User: My starting design is a nanobody against a bacterial toxin.

Nanobody: QVQLVESGGALVQPGGSLRLSCAASGFTLRTYVIRWYRQAPGKEREWVAAINGFGGGTTYEDSVKGRFTISRDDARNTVYLQMNSLKPEDTAVYYCAAQRITLSDSNQLLFRPEHWGQGTQVTVSS

Toxin: MPEYRLSKLARLDLIEIADYTVDTWGQKQATSYLDGLFACFGRIAQSPEMGRTCNRIRPGYRRVEHEKHVVIYRAEASGIFISRVLHQRMLPRHQIFEDV

This is the structural model for those sequences.
């Protein structure tokens, strides 16, 4: 079975998403939203080419949108490597017009 | 040993300002969500504001937006609640609480028990 693995930064991104979601909508909603993201990672692992290329941001990487977040990943021999999970609004604020 | 200590509560007149502090020892606040709560006599404890540990994102209960500001100082391992334009209805014991949310190896969110301070009294009175 194709698998996915999370970078250290992606794990921290997920915790930050959970923190925000808990304070906004509660623990049940945070769990539900994270489960949706994990399902999304599984789908990408089974079809790694489904995401759009984002070579200007990170050569060899792709992106998939899931609700309010963007999953940034690359293909590996046995699946995919999830590099970041970023809020769609936070990208312009933190990376301005640079892709690094 | 994990400990949170609130300070800065006082008696102030309406329209006044106070800054509350929540100092942590025994752990680093950097990875914790810190929340301020308050409890007025005869009422249930209510959430006031929160700041997360990584992006420093903040959230506020509607009645304090624009008047209260939560912030953090990593060098002092302390979170602050700046309270401006205080009203009599802000009278309460204010508590800080810290919670760590972790992600297990099986991708399950784990909501660790909150660590609580003892509280600091804020009184807004003429």
């Amino acid at each position: 079975m194709p698998e996915y693995r999370l970078s250290k930064l992606a794990r921290l991104d997920l915790i930050e998403i959970a923190d925000y979601t808990v304070d906004t909508w509660g623990q049940k909603q945070a769990t539900s939203y994270l489960d949706g993201l994990f399902a999304c990672f599984g789908r990408i692992a089974q079809s790694p080419e489904m995401g759009r290329t984002c070579n200007r941001i990170r050569p060899g990487y792709r992106r998939v949108e899931h609700e309010k977040h963007v999953v940034i990943y690359r293909a590996e021999a046995s699946g995919i490597f999830i590099s970041r999970v970023l809020h769609q609004r936070m990208l312009p604020r933190h990376q301005i017009f640079e892709d690094v | 040993q994990v400990q949170l200590v609130e300070s800065g509560g006082a008696l102030v007149q309406p329209g006044g300002s106070l800054r509350l502090s929540c100092a942590a020892s025994g752990f680093t606040l950097r990875t914790y969500v810190i929340r301020w709560y308050r409890q007025a006599p005869g009422k249930e404890r209510e959430w006031v504001a929160a700041i997360n540990g990584f992006g420093g994102g903040t959230t506020y209960e509607d009645s304090v937006k624009g008047r209260f500001t939560i912030s953090r100082d990593d060098a002092r391992n302390t979170v602050y609640l700046q309270m401006n334009s205080l009203k009599p209805e802000d009278t309460a014991v204010y508590y800080c609480a810290a919670q760590r949310i972790t992600l297990s190896d099986s991708n399950q969110l784990l909501f660790r028990p909150e660590h609580w301070g003892q509280g600091t009294q804020v009184t807004v009175s003429s």

How does it sit?

Model: All structures and outcomes here are computed, with no affinity measurements behind them. Numbering is sequential along each chain, not by an antibody scheme.

The binder's CDR1 and CDR2 loops face an acidic helical stretch carrying target E16, D19 and D23, where binder R35 forms a salt bridge with D23. CDR3 covers a more hydrophobic surface, including target L14, A18, V22, L34 and F38.

User: The first step is R35W/A50H/T102W/L103V in the binder. R35 pairs with target D23, while A50 and T102 graze target D23 and I15, respectively. L103 lies against target R11, L14, I15 and F38, its backbone hydrogen-bonding to R11. What happens?

Model: Predicted affinity falls sharply, and no reliable pose emerges. Losing the salt bridge or shortening the leucine could contribute, but the replacements cannot be separated.

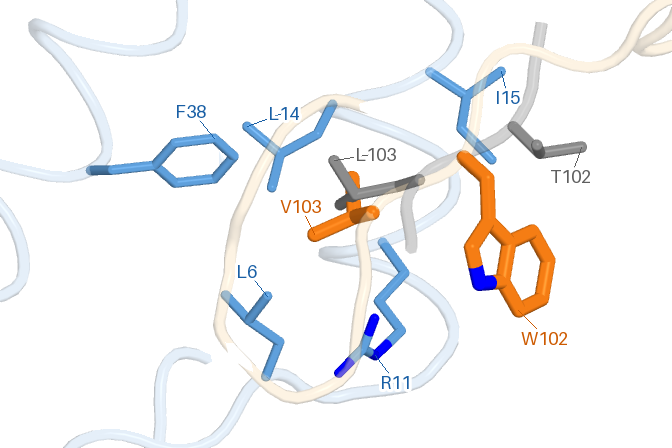
L103V and T102W near target R11, I15 and F38, with old side chains gray, new ones orange and target residues blue. Throughout, dashed lines are the polar contacts of just the one model drawn; a bond that most other predictions lack is treated as absent in the text.

User: What about N107R? The asparagine hydrogen-bonds to target Y4 and rests against F38.

Model: Predicted affinity falls. Arginine touches both target residues and bonds to Y4's backbone, so the contacts alone don't explain the loss. Its positive charge may sit poorly near target R11.

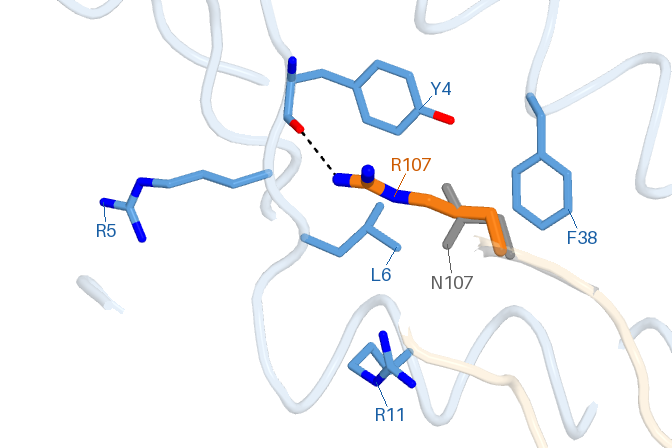
N107R beside target Y4, R11 and F38.

User: And Q99Y, where the glutamine only brushes target Q27?

Model: There is a large fall in predicted affinity, with no dependable pose. The ring may crowd the interface or disturb CDR3's shape, so a light contact need not mean spare room.

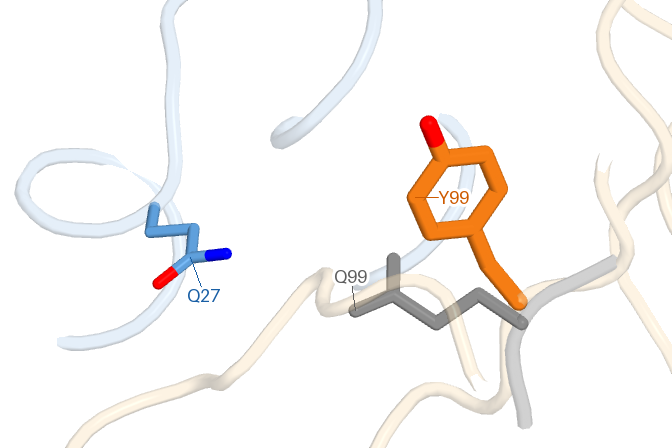
Q99Y near target Q27, with the variant overlaid on the earlier pose.

User: Next is T59K/L103Q/N107L/L109I. On the target, T59 meets Y20, L103 the patch around L14, N107 both Y4 and F38, and L109 touches A18, A30 and L34.

Model: Predicted affinity falls steeply, and the binder cannot be placed with confidence. Polar glutamine in a hydrophobic patch is one possible cause among the four.

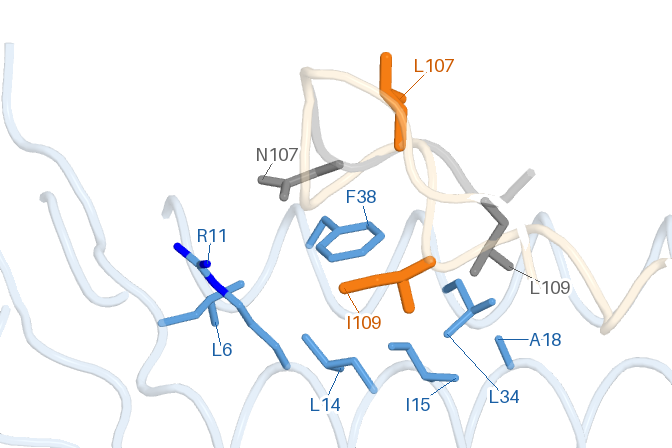
L109I and N107L near target A18, L34 and F38.

User: Binder F111 lies against target V22 and Q27. How does F111T fare?

Model: It brings a large fall in predicted affinity and leaves the pose uncertain. Threonine probably cannot cover the surface the ring did. The starting design remains the running best.

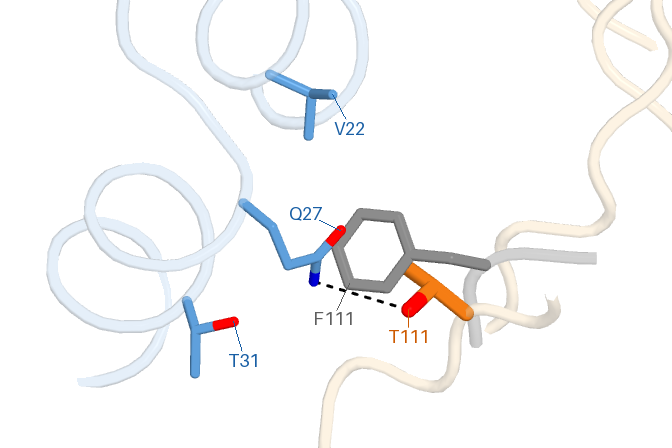
F111T beside target V22, Q27 and T31.

User: What about G55Y? The glycine's backbone hydrogen-bonds to target E16.

Model: Predicted affinity rises, and G55Y enters the running best. Tyrosine rests on target L12 and E16 and hydrogen-bonds to D13. It likely helps by adding a packing surface and a hydroxyl where there was no side chain.

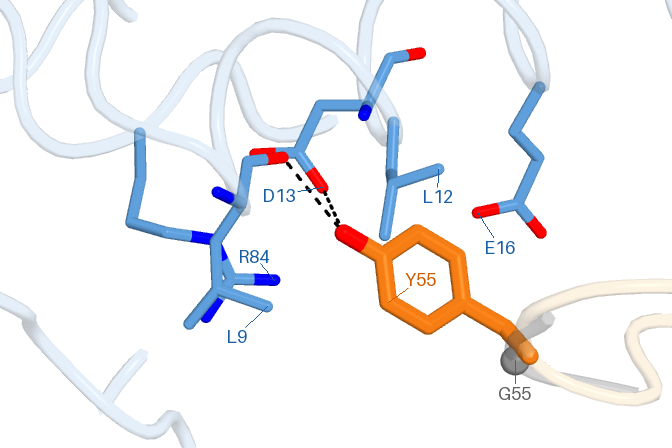
G55Y near target L12, D13 and E16, with the old binder overlaid on the new pose.

User: In that design, N52 hydrogen-bonds to target D19. What does N52T do?

Model: It raises predicted affinity and is kept. Threonine hydrogen-bonds to target E16 and nestles against E16 and D19. Its short, branched side chain seems to fit here while offering the acid a hydroxyl.

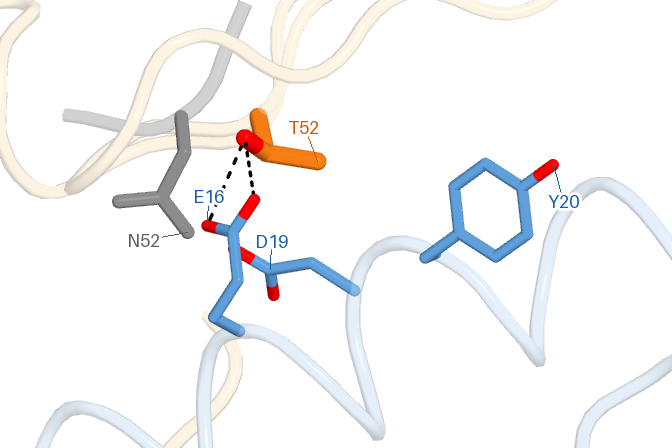
N52T beside target E16, D19 and Y20.

User: And G53A? The glycine hardly reaches target D19.

Model: Predicted affinity holds about level, so the running best keeps glycine. Alanine's backbone bonds to target D19, while binder L103 loses contact with target I15, and these changes may offset each other.

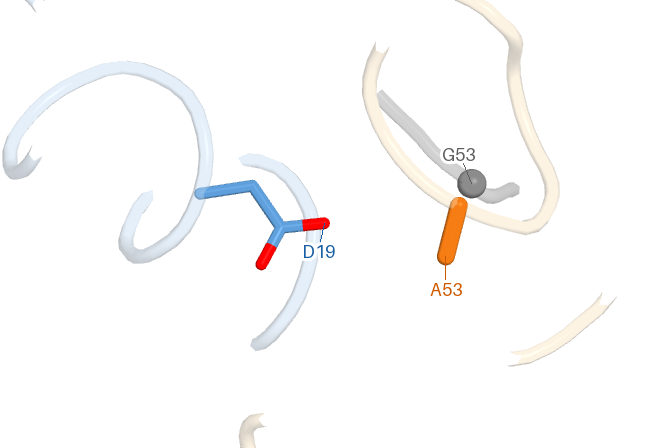
G53A next to target D19.

User: Now take V33A/G53A/F54Y/G57T. V33 contacts target D19 and F54 target L12, while G53 and G57 skim target D19 and E16, respectively.

Model: Predicted affinity rises, and all four carry forward. A33 still touches target D19, and A53 bonds to it through the backbone. Y54 covers target L12 and I15, and T57 hydrogen-bonds to target E16. Elsewhere, contacts shift both ways: binder I101 gains target A18, for example, while binder F111 loses target V22. Added hydrogen bonding along the acidic helix may explain the gain, but no single replacement can take the credit.

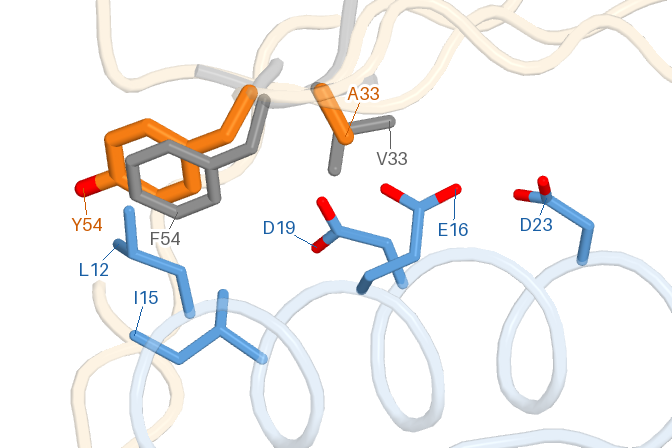
F54Y and V33A near target L12, I15 and D19.

User: What about L109I alone? The leucine touches target A18, A30 and L34.

Model: Predicted affinity is essentially unchanged, and leucine stays. Isoleucine keeps target A18 and L34 but not A30. Binder R35 gains a salt bridge to target D19, while binder T57 loses its bond to target E16. A similarly sized hydrophobic residue appears acceptable, suggesting L109I did not by itself sink the earlier combination.

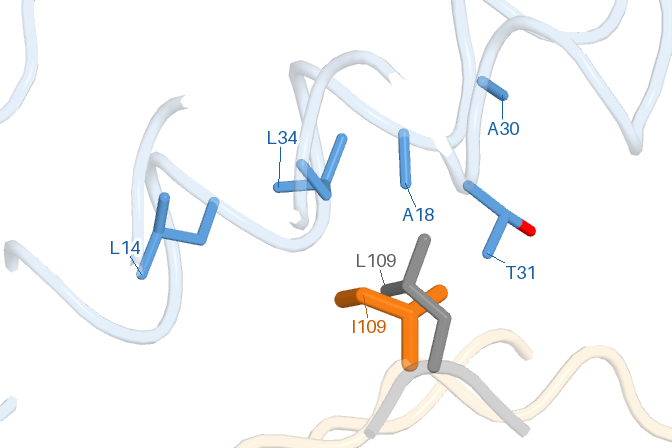
L109I among target A18, A30 and L34.

User: How about R35H/Y55N/T59D/L109W? On the target, R35 bonds to D23 and D19's backbone, Y55 engages L12, D13 and E16, T59 grazes D23, and L109 meets A18, A30 and L34.

Model: Predicted affinity falls a long way, with no trustworthy pose. Removing a positive charge and adding a negative one beside the acidic helix could hurt, as could tryptophan's bulk or the lost tyrosine ring.

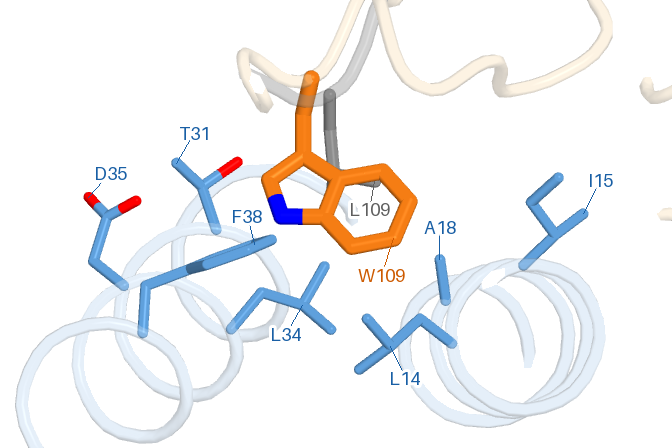
L109W near target A18, L34 and F38.

User: Binder N107 still bonds to target Y4 and touches F38. What happens with N107P?

Model: Predicted affinity rises, so proline joins the running best. It gives up the hydrogen bond and sits against both target rings, Y4 and F38. Proline often pairs well with aromatic faces, and it may also steady the loop.

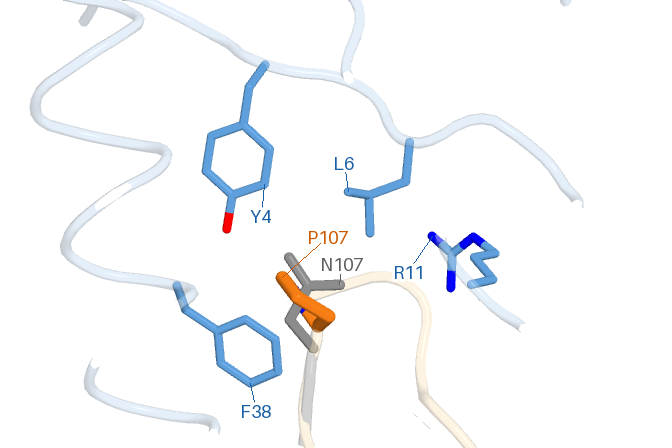
N107P beside target Y4, L6 and F38.

User: Consider Y54V/Y55F/L103F/L109F. On the target, Y54 covers L12 and I15, Y55 hydrogen-bonds to D13, L103 meets R11, L14 and F38, and L109 touches A18 and L34.

Model: This step lowers predicted affinity. V54 keeps its partners, but F55 retains only target E16. F103 adds target L6, and F109 trades target A18 for L14 and F38. Binder S104 loses its backbone bond to target R11, and binder P107 leaves target Y4. The missing hydroxyl at 55 or crowding in CDR3 may be responsible.

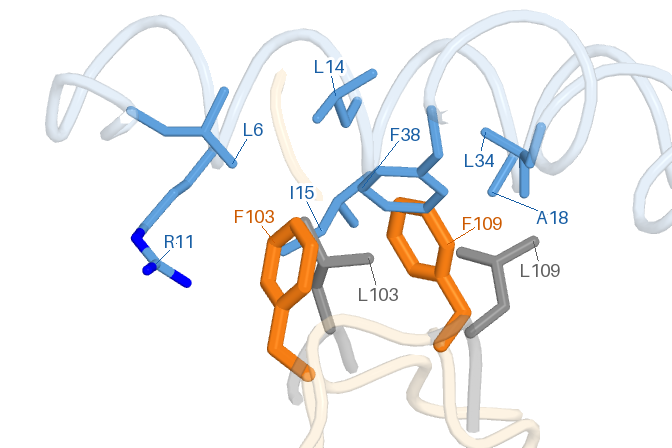
L103F and L109F near target L6, L14, L34 and F38.

User: And Q108R? The glutamine makes only glancing contact with target F38.

Model: Predicted affinity scarcely moves, and the replacement is not kept. Arginine also just brushes target F38, so this side chain probably contributes little.

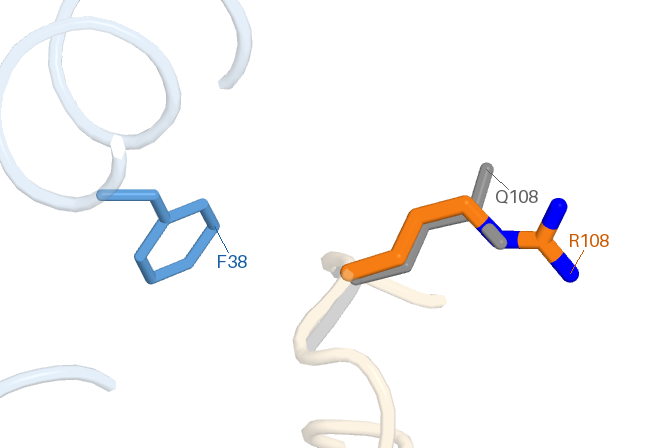
Q108R near target F38.

User: What does L103R do? The leucine lies against target R11, L14 and F38, with a backbone bond to R11.

Model: Predicted affinity falls heavily. Arginine loses those interactions and puts its positive charge close to target R11, while binder S104, P107 and L109 also lose contacts. Repulsion and lost hydrophobic packing likely unsettle the loop.

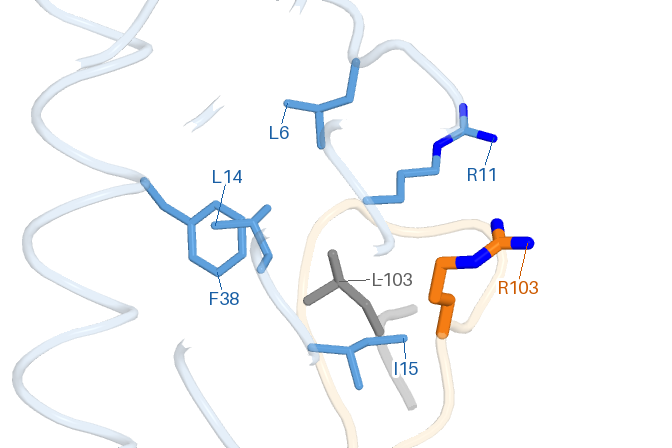
L103R among target R11, L14 and F38.

User: What about R30S? The arginine has no persistent contact with the target.

Model: Predicted affinity stays about the same, and arginine is retained. Binder P107 picks up target L6, but serine has no lasting contact either, which probably explains the indifference.

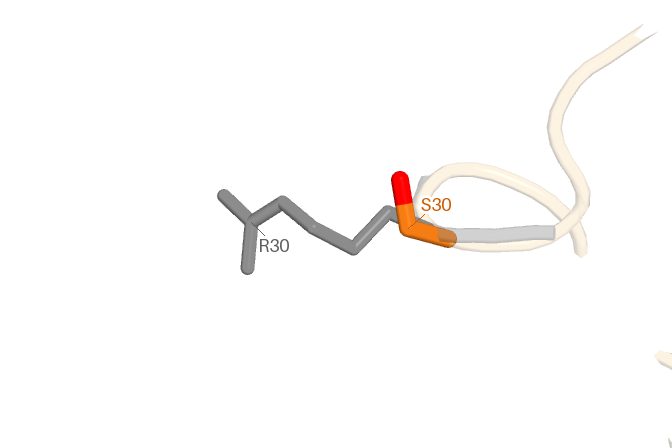
R30S, with no target residue near enough to draw.

User: And Y55D? The tyrosine rests on target L12, D13 and E16 and hydrogen-bonds to D13's side chain and backbone.

Model: The fall in predicted affinity is large, and no convincing pose remains. Aspartate removes the ring and is probably repelled by target D13 and E16.

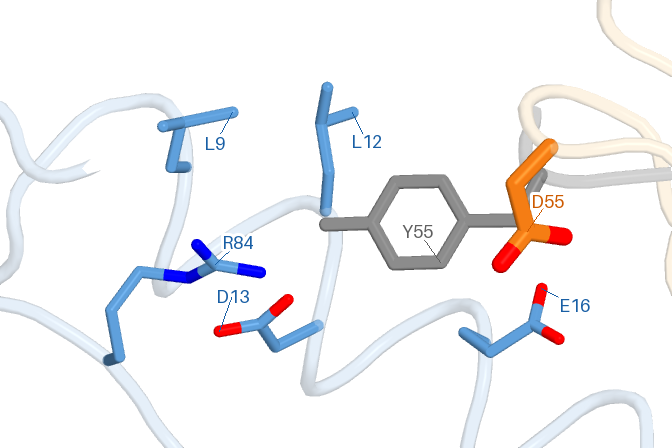
Y55D near target L12, D13 and E16, with the variant overlaid on the earlier pose.

User: Which design comes out best overall?

Model: The one carrying V33A/N52T/G53A/F54Y/G55Y/G57T/N107P. Its predicted affinity is far above the start's, and its interface is modelled with confidence.

Its sequence: QVQLVESGGALVQPGGSLRLSCAASGFTLRTYAIRWYRQAPGKEREWVAAITAYYGTTTYEDSVKGRFTISRDDARNTVYLQMNSLKPEDTAVYYCAAQRITLSDSPQLLFRPEHWGQGTQVTVSS

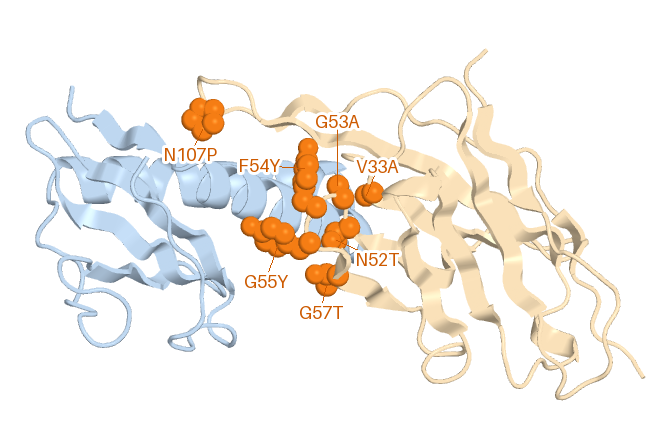
The whole final complex, with the target pale blue, the binder pale orange and side chains that differ from the start as orange spheres.

User: So what does this target want from a binder?

Model: Along the acidic helix, the predictions favor a positive charge and hydrogen-bond donors: binder R35 for target D23, threonines at 52 and 57 for target E16, and tyrosine at 55 for target D13. Binder Y54 covers target L12 and I15, while small A33 and A53 meet target D19, though these three and T57 gained only as a group.

On the hydrophobic surface, they favor binder leucine at 103 against target L14 and F38, proline at 107 against target Y4 and F38, leucine or isoleucine at 109 against target A18 and L34, and phenylalanine at 111 beside target Q27.

In the binder, the predictions argue against an acid at 55, arginine at 103 or 107, tyrosine at 99 and shrinking 111 to threonine. Removing R35 or placing aromatic rings at 103 and 109 also looks unfavorable, though that evidence comes only from combined replacements.